Single substitutions in a nanobody against dynein light chain

The target is a dynein light chain from teleost fish. The site addressed here is a largely helical surface, with a loop and adjoining strands, that mixes hydrophobic and charged side chains. Nothing here is measured in a laboratory: every structure and every outcome is computed.

The target sequence is: MAETAESKKEEADYKRLHSFPLIRHTDMPEEMRVETMELCVTACEKFATNNESAAKMIKESMDKKFGSSWHVVIGEGFGFEVTHEVKNLLYMFFGGSLAVCVWKCS

The starting binder, a nanobody of 117 residues, is: EVQLVESGGGLVQPGRSLTLSCAASGSIFSLHPAGWYRQAPGKQRELVAAIFLRSKNYADSVKGRFTISRDNAKNSIYLQMNSLRPEDTALYYCARFNYFALEPDYWGQGTQVTVSS

Computed backbone of the complex, before any changes:
Amino acid sequence: MAETAESKKEEADYKRLHSFPLIRHTDMPEEMRVETMELCVTACEKFATNNESAAKMIKESMDKKFGSSWHVVIGEGFGFEVTHEVKNLLYMFFGGSLAVCVWKCS
Amino acid sequence: EVQLVESGGGLVQPGRSLTLSCAASGSIFSLHPAGWYRQAPGKQRELVAAIFLRSKNYADSVKGRFTISRDNAKNSIYLQMNSLRPEDTALYYCARFNYFALEPDYWGQGTQVTVSS
């Protein structure tokens, strides 16, 4: 454990950065991933206490924008393994512990 | 290749303001987290401010005095520094972050800010 003022400053810097949405894994092209992340953040903020409503919003918007069929899981403490179309998966954290996984598979 | 170019540093009196700019080439800033670090002589560099999507954050020592912003048309980020103090004296660096690891992957060369009578 670092006890110096400089070491505590570095630790605080890392904690501040983790307030941003954090990508755990994605194969999306860069512009698509930013659009998808913005949508996910917007939906989770709008439906902060209703993950099913947030997931529905994300899925519907992704279907309209990028074609069917998108799938969305939102929660904490889950594992997943899915088959997905190449360049159509994003797995991110929001708010420290909320996981959002979005993928396309027809 | 990605290049980050800072400007706007200088010598200013305490209590005055200064605006730093960072222009990027070879990368689109709005697609990545970005921010400003500073390093005083003999000290570790510290993250002053960062911006990604709609979110901004600041070191406690600068909250209320510094503001980070982004201009996508100019592919640039800015740091507005108000109510400058001698302890803000440092070499200020622009950085782009790797959002998989949330750590800088490209740095500018730095611009010096000196706050002194």

Residues are numbered sequentially along each chain, without an antibody numbering scheme. In the starting model, the binder's CDR1 loop lies by target Glu30, CDR2 covers target Phe20 and reaches Glu45, and CDR3 meets target Leu17, Leu22 and Ile23. Each step makes one substitution in the reference, meaning the best design so far, and is judged against it.

We begin with leucine 31 to alanine in CDR1, a variant that is predicted to bind the target more avidly than the reference. The leucine touches target Glu30, Glu31 and Val34, whereas alanine reaches only Glu30. In exchange, binder Ser27 and the backbone of Ile28 form hydrogen bonds to Glu30. The smaller side chain probably lets the loop settle around that carboxylate. Ala31 is carried forward in the new reference.

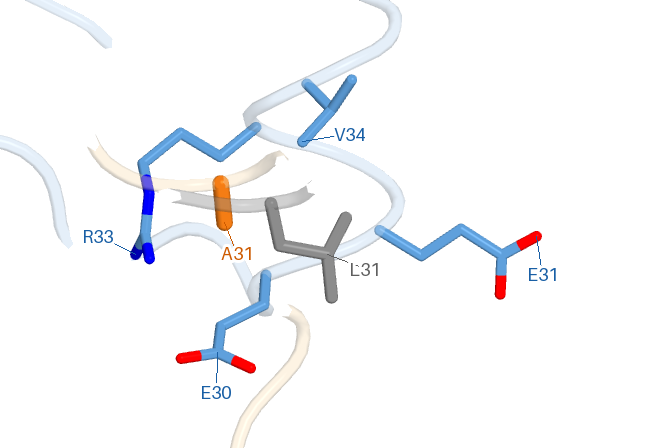
Leucine 31 to alanine, with the old side chain in gray, the new one in orange, and target Glu30, Glu31, Arg33 and Val34 in blue. In every panel, a dashed line is a polar contact in that particular model; the description keeps to bonds found in a majority of the models.

The phenylalanine 52 to glutamate variant, in CDR2, is one to drop, with weaker predicted binding. The ring rests against target Phe20, Pro21 and Met37. Glutamate loses Met37, and the newly gained CDR1 hydrogen bonds to target Glu30 disappear. A carboxylate is costly to take out of water, and is presumably a poor replacement for a ring fitted to this nonpolar patch.

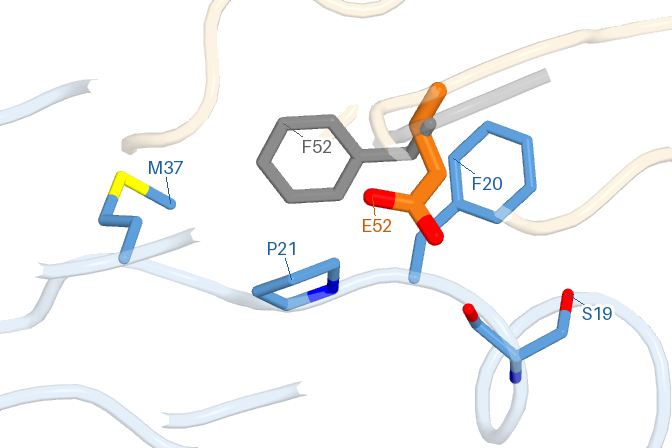
Phenylalanine 52 to glutamate, beside target Phe20, Pro21 and Met37.

If we change histidine 32 to glutamate in CDR1, we can expect looser binding. The histidine only grazes target Glu30 and Arg33, while glutamate forms a salt bridge with Arg33. However, binder Ile28 loses its backbone hydrogen bond to Glu30, and binder Arg54 its salt bridge to target Glu38. An acid placed so near Glu30 may cost more than the new pairing returns.

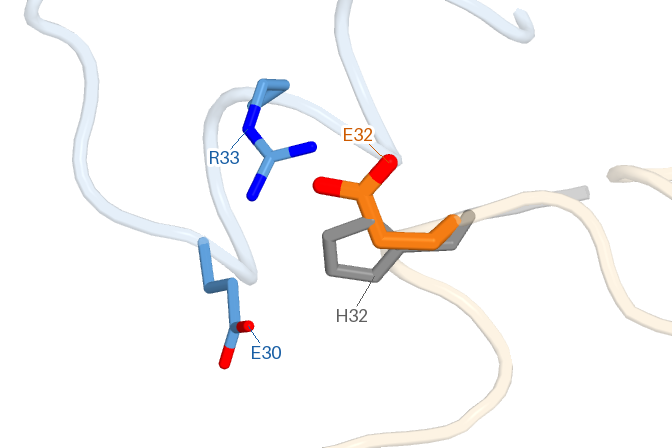
Histidine 32 to glutamate, with target Glu30 and Arg33.

Carrying isoleucine 28 to aspartate in CDR1, the binder is predicted to bind worse than the reference. Isoleucine lies against target Glu30 and Glu31 and bonds to Glu30 through its backbone. Aspartate replaces all this with a negative charge close to Glu30, and the hydrogen bond from binder Ser27 goes too. Repulsion between like charges is the likely cause.

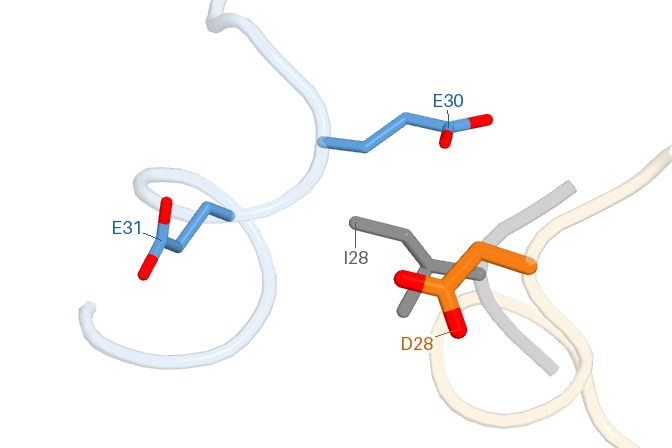
Isoleucine 28 to aspartate, near target Glu30 and Glu31.

The asparagine 57 to tryptophan variant, in CDR2, is expected to bind more avidly than the reference. Asparagine makes hydrogen bonds to target Arg16, whereas tryptophan lies against both Arg16 and Phe20. A broad indole ring suits arginine and aromatic neighbors, which may outweigh the lost hydrogen bonds and the loss of framework contacts with target Glu6 and Lys9. Trp57 joins Ala31 in the reference.

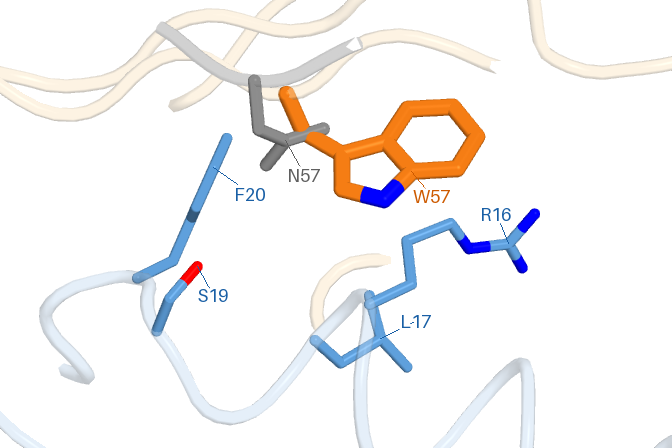
Asparagine 57 to tryptophan, with target Arg16, Leu17, Ser19 and Phe20.

The serine 30 to arginine variant, in CDR1, is set aside, as its modelled binding is weaker. Serine brushes target Val34 and Met37. Arginine leans on Val34 and forms a salt bridge with target Glu38, but binder Arg54 loses its own bridge to that residue. The new charge seems to take over a partner that was already engaged.

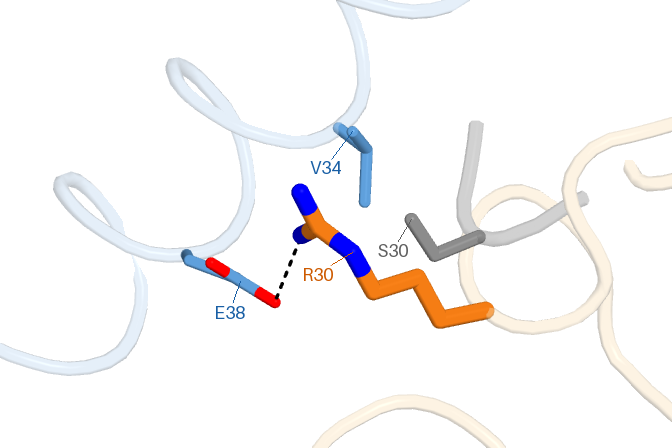
Serine 30 to arginine, alongside target Val34 and Glu38.

If we change serine 55 to arginine in CDR2, the prediction is looser binding. Arginine keeps the serine's contact with target Phe20, and also touches Phe94, bonds to the backbone of Ser19 and pairs with Glu45. Binder Arg54 merely loses contact with target Val41. These contacts do not explain the result, and they show that a busier interface need not be a better one.

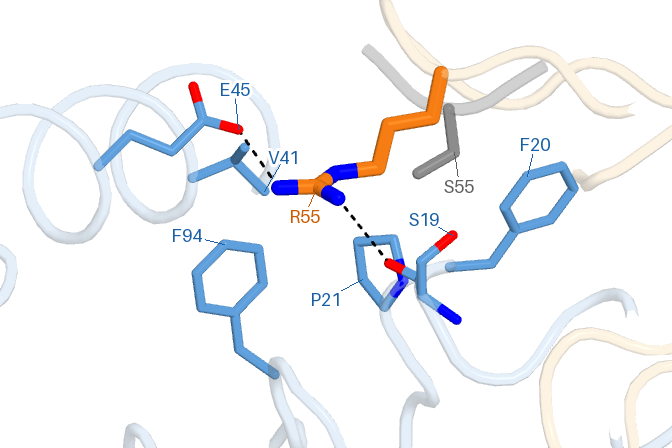
Serine 55 to arginine, among target Ser19, Phe20, Val41, Glu45 and Phe94.

Carrying phenylalanine 52 to tyrosine, the binder is predicted to bind far worse than the reference. The ring still meets target Phe20, Pro21 and Met37. Yet binder Leu53 leaves Pro21, and binder His32 loses the hydrogen bonds it makes to target Glu30 and Arg33 in the current reference. The patch may have no room for the added hydroxyl unless neighboring residues shift.

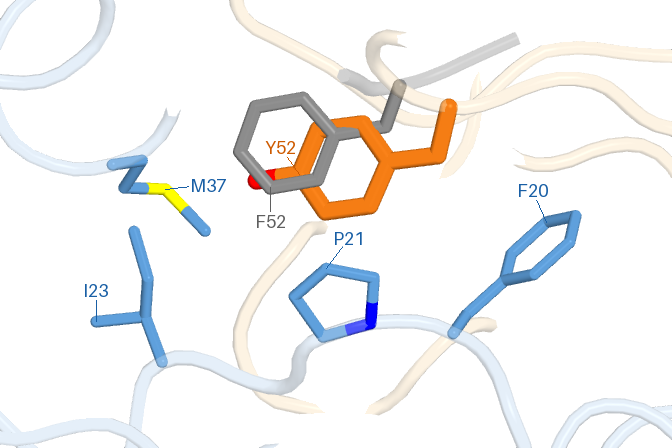
Phenylalanine 52 to tyrosine, with target Phe20, Pro21, Ile23 and Met37.

The proline 33 to isoleucine variant, in CDR1, is predicted to bind less avidly than the reference. Proline has no consistent contact with the target at this stage, while isoleucine reaches target Phe20. Next door, binder His32 loses its hydrogen bond to target Arg33. Proline restricts the backbone, so its value may lie in holding the loop in shape.

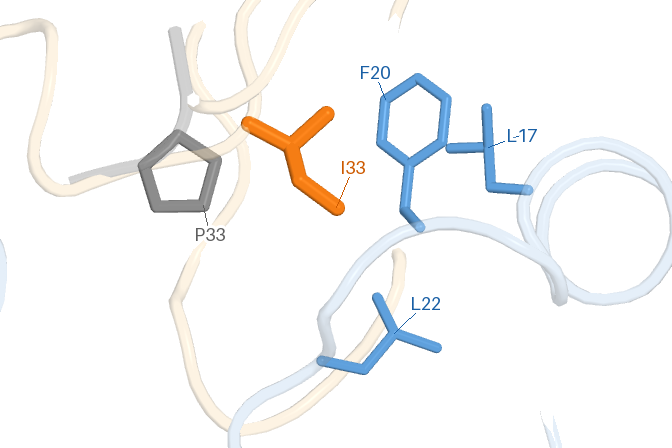
Proline 33 to isoleucine, near target Leu17, Phe20 and Leu22.

The leucine 102 to lysine variant, in CDR3, is one to discard, with much weaker predicted binding. Leucine nestles against target Leu17 and Leu22, and lysine abandons both for Tyr14. The likely lesson is that these target leucines need a hydrophobic partner, a role that a flexible, charged side chain fills poorly.

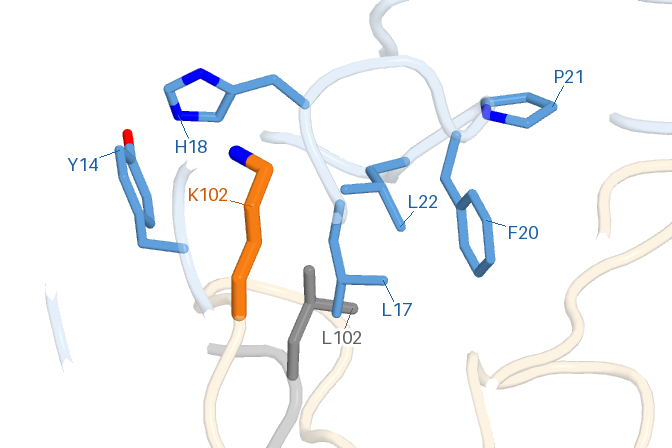
Leucine 102 to lysine, with target Tyr14, Leu17 and Leu22.

If we change glutamate 103 to proline in CDR3, we can expect far looser binding. The glutamate makes no lasting contact with the target. Proline meets target Ser7 and Glu10, and binder Pro104 and Trp107 also reach Glu10, but binder Leu102 comes away from target Leu17 and Leu22. Consecutive prolines probably redirect the loop, sacrificing its hydrophobic anchor.

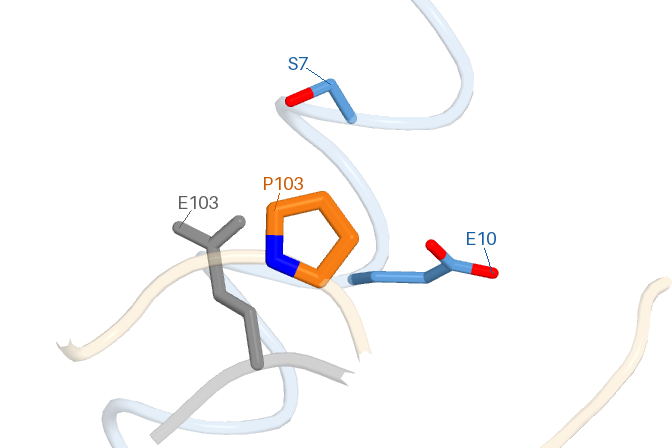
Glutamate 103 to proline, with the old binder laid onto the new pose beside target Ser7 and Glu10.

Carrying leucine 102 to tryptophan, the binder is computed to bind worse than the reference. Tryptophan retains target Leu17 and Leu22 and adds Tyr14 and Phe20. Meanwhile, binder Trp57 loses target Arg16, and binder His32 its bond to target Arg33. Staying hydrophobic appears less damaging than introducing lysine, but the extra bulk may displace other parts of the interface.

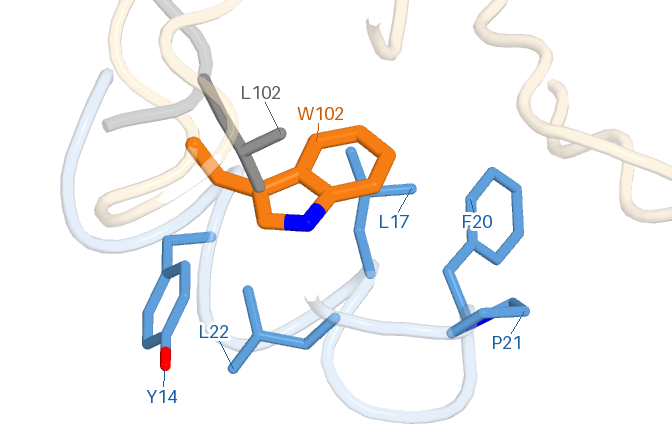
Leucine 102 to tryptophan, among target Tyr14, Leu17, Phe20 and Leu22.

The tyrosine 99 to valine variant, in CDR3, is expected to bind less avidly than the reference. Tyrosine spans target Ile23, Thr26 and Arg33, while valine reaches only Ile23. Binder Leu102 also loses target Leu17. Valine seems too short to cover this surface, and gains elsewhere, including a framework salt bridge to target Glu6, do not make up for it.

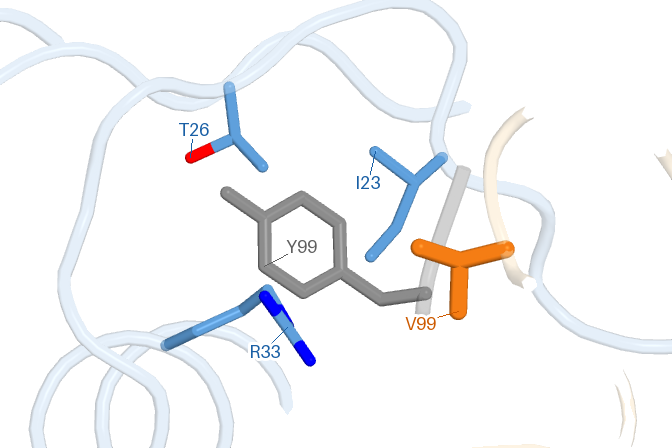
Tyrosine 99 to valine, with target Ile23, Thr26 and Arg33.

The serine 30 to valine variant is not kept, since its predicted binding is weaker. Valine makes firmer contact with target Val34 than serine does, but binder His32 loses its hydrogen bond to target Arg33. Together with the arginine result, this suggests that pressing a larger side chain against Val34 disturbs polar contacts nearby.

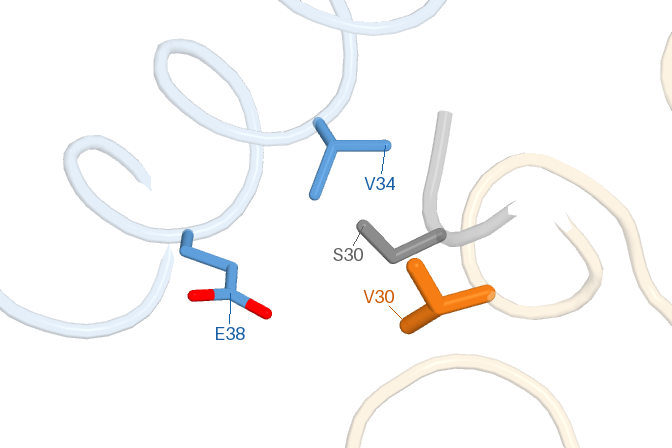
Serine 30 to valine, near target Val34 and Glu38.

If we change phenylalanine 52 to leucine, the prediction is much looser binding. Leucine keeps target Phe20 and Pro21 but misses Met37. As with tyrosine, binder His32 loses its hydrogen bonds and binder Leu53 leaves Pro21. Glutamate, tyrosine and leucine all fall short here, so the position seems to need the particular shape of phenylalanine as well as its nonpolar character.

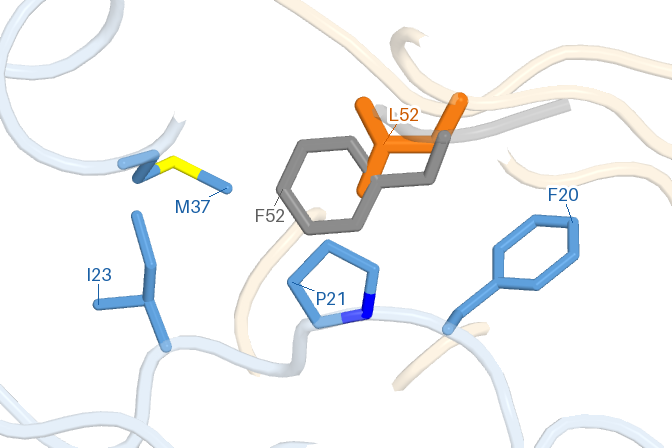
Phenylalanine 52 to leucine, beside target Phe20, Pro21, Ile23 and Met37.

Carrying arginine 96 to asparagine in CDR3, the binder is expected to bind far worse than the reference. Arginine only skims target Glu30, and asparagine has no stable target contact. Even so, binder Ser27 and Ile28 both lose their hold on Glu30. The arginine may support CDR1 or offer a favorable positive charge near that acid, roles that its slight direct contact would understate.

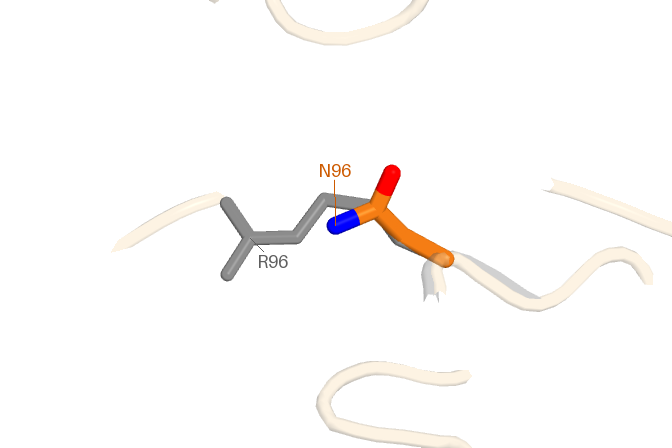
Arginine 96 to asparagine, with the old binder laid onto the new pose and no target residue close enough to draw.

The leucine 53 to histidine variant, in CDR2, is predicted to bind much less avidly than the reference. Leucine touches target Pro21, Met37 and Glu38. Histidine keeps Glu38 but trades the others for Val41, while binder Arg54 loses both its Val41 contact and its Glu38 salt bridge. The polar ring appears to leave the hydrophobic patch and intrude on its neighbor.

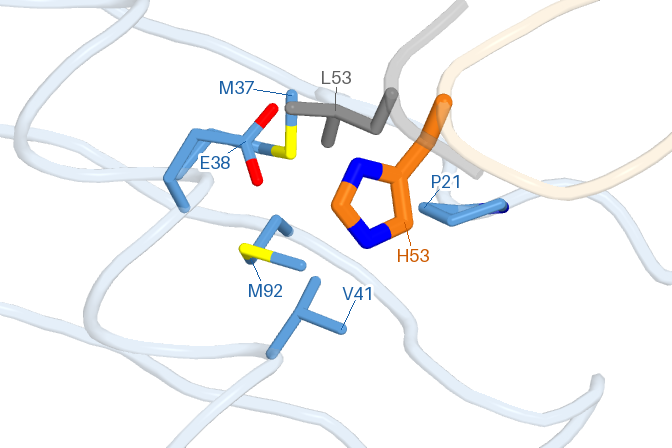
Leucine 53 to histidine, with target Pro21, Met37, Glu38 and Val41.

The best design overall combines leucine 31 to alanine with asparagine 57 to tryptophan. It is predicted to bind far better than the starting nanobody, although confidence in its modelled interface is only moderate.

Its sequence is: EVQLVESGGGLVQPGRSLTLSCAASGSIFSAHPAGWYRQAPGKQRELVAAIFLRSKWYADSVKGRFTISRDNAKNSIYLQMNSLRPEDTALYYCARFNYFALEPDYWGQGTQVTVSS

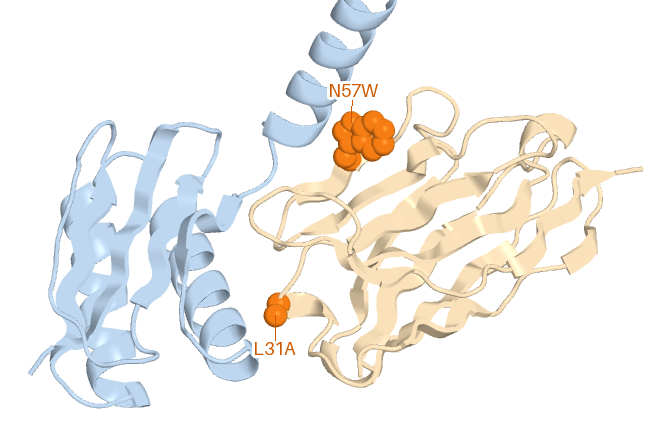
The whole final complex, with the target in pale blue, the binder in pale orange, and the Ala31 and Trp57 side chains as orange spheres.

For this target, the predictions favor a binder that covers the hydrophobic surface around target Phe20 with closely fitted side chains. In CDR2, that means Phe52 and Leu53 against target Pro21 and Met37, and a large aromatic at position 57 against target Arg16 and Phe20. In CDR3, it means a medium-sized hydrophobe, Leu102, on target Leu17 and Leu22, and the long reach of Tyr99 across target Ile23, Thr26 and Arg33.

Around that core, they favor well-placed polar groups. A small residue at binder position 31 goes with hydrogen bonds from Ser27 and the Ile28 backbone to target Glu30. Binder His32 links target Glu30 and Arg33, and binder Arg54 pairs with target Glu38 and Glu45. Binder Pro33 and Arg96 are worth retaining despite little direct contact. The predictions disfavor acids near target Glu30, charged or polar groups on the hydrophobic patches, extra bulk at binder positions 30, 55 and 102, and proline at 103. A new contact is best weighed against the existing ones it may displace.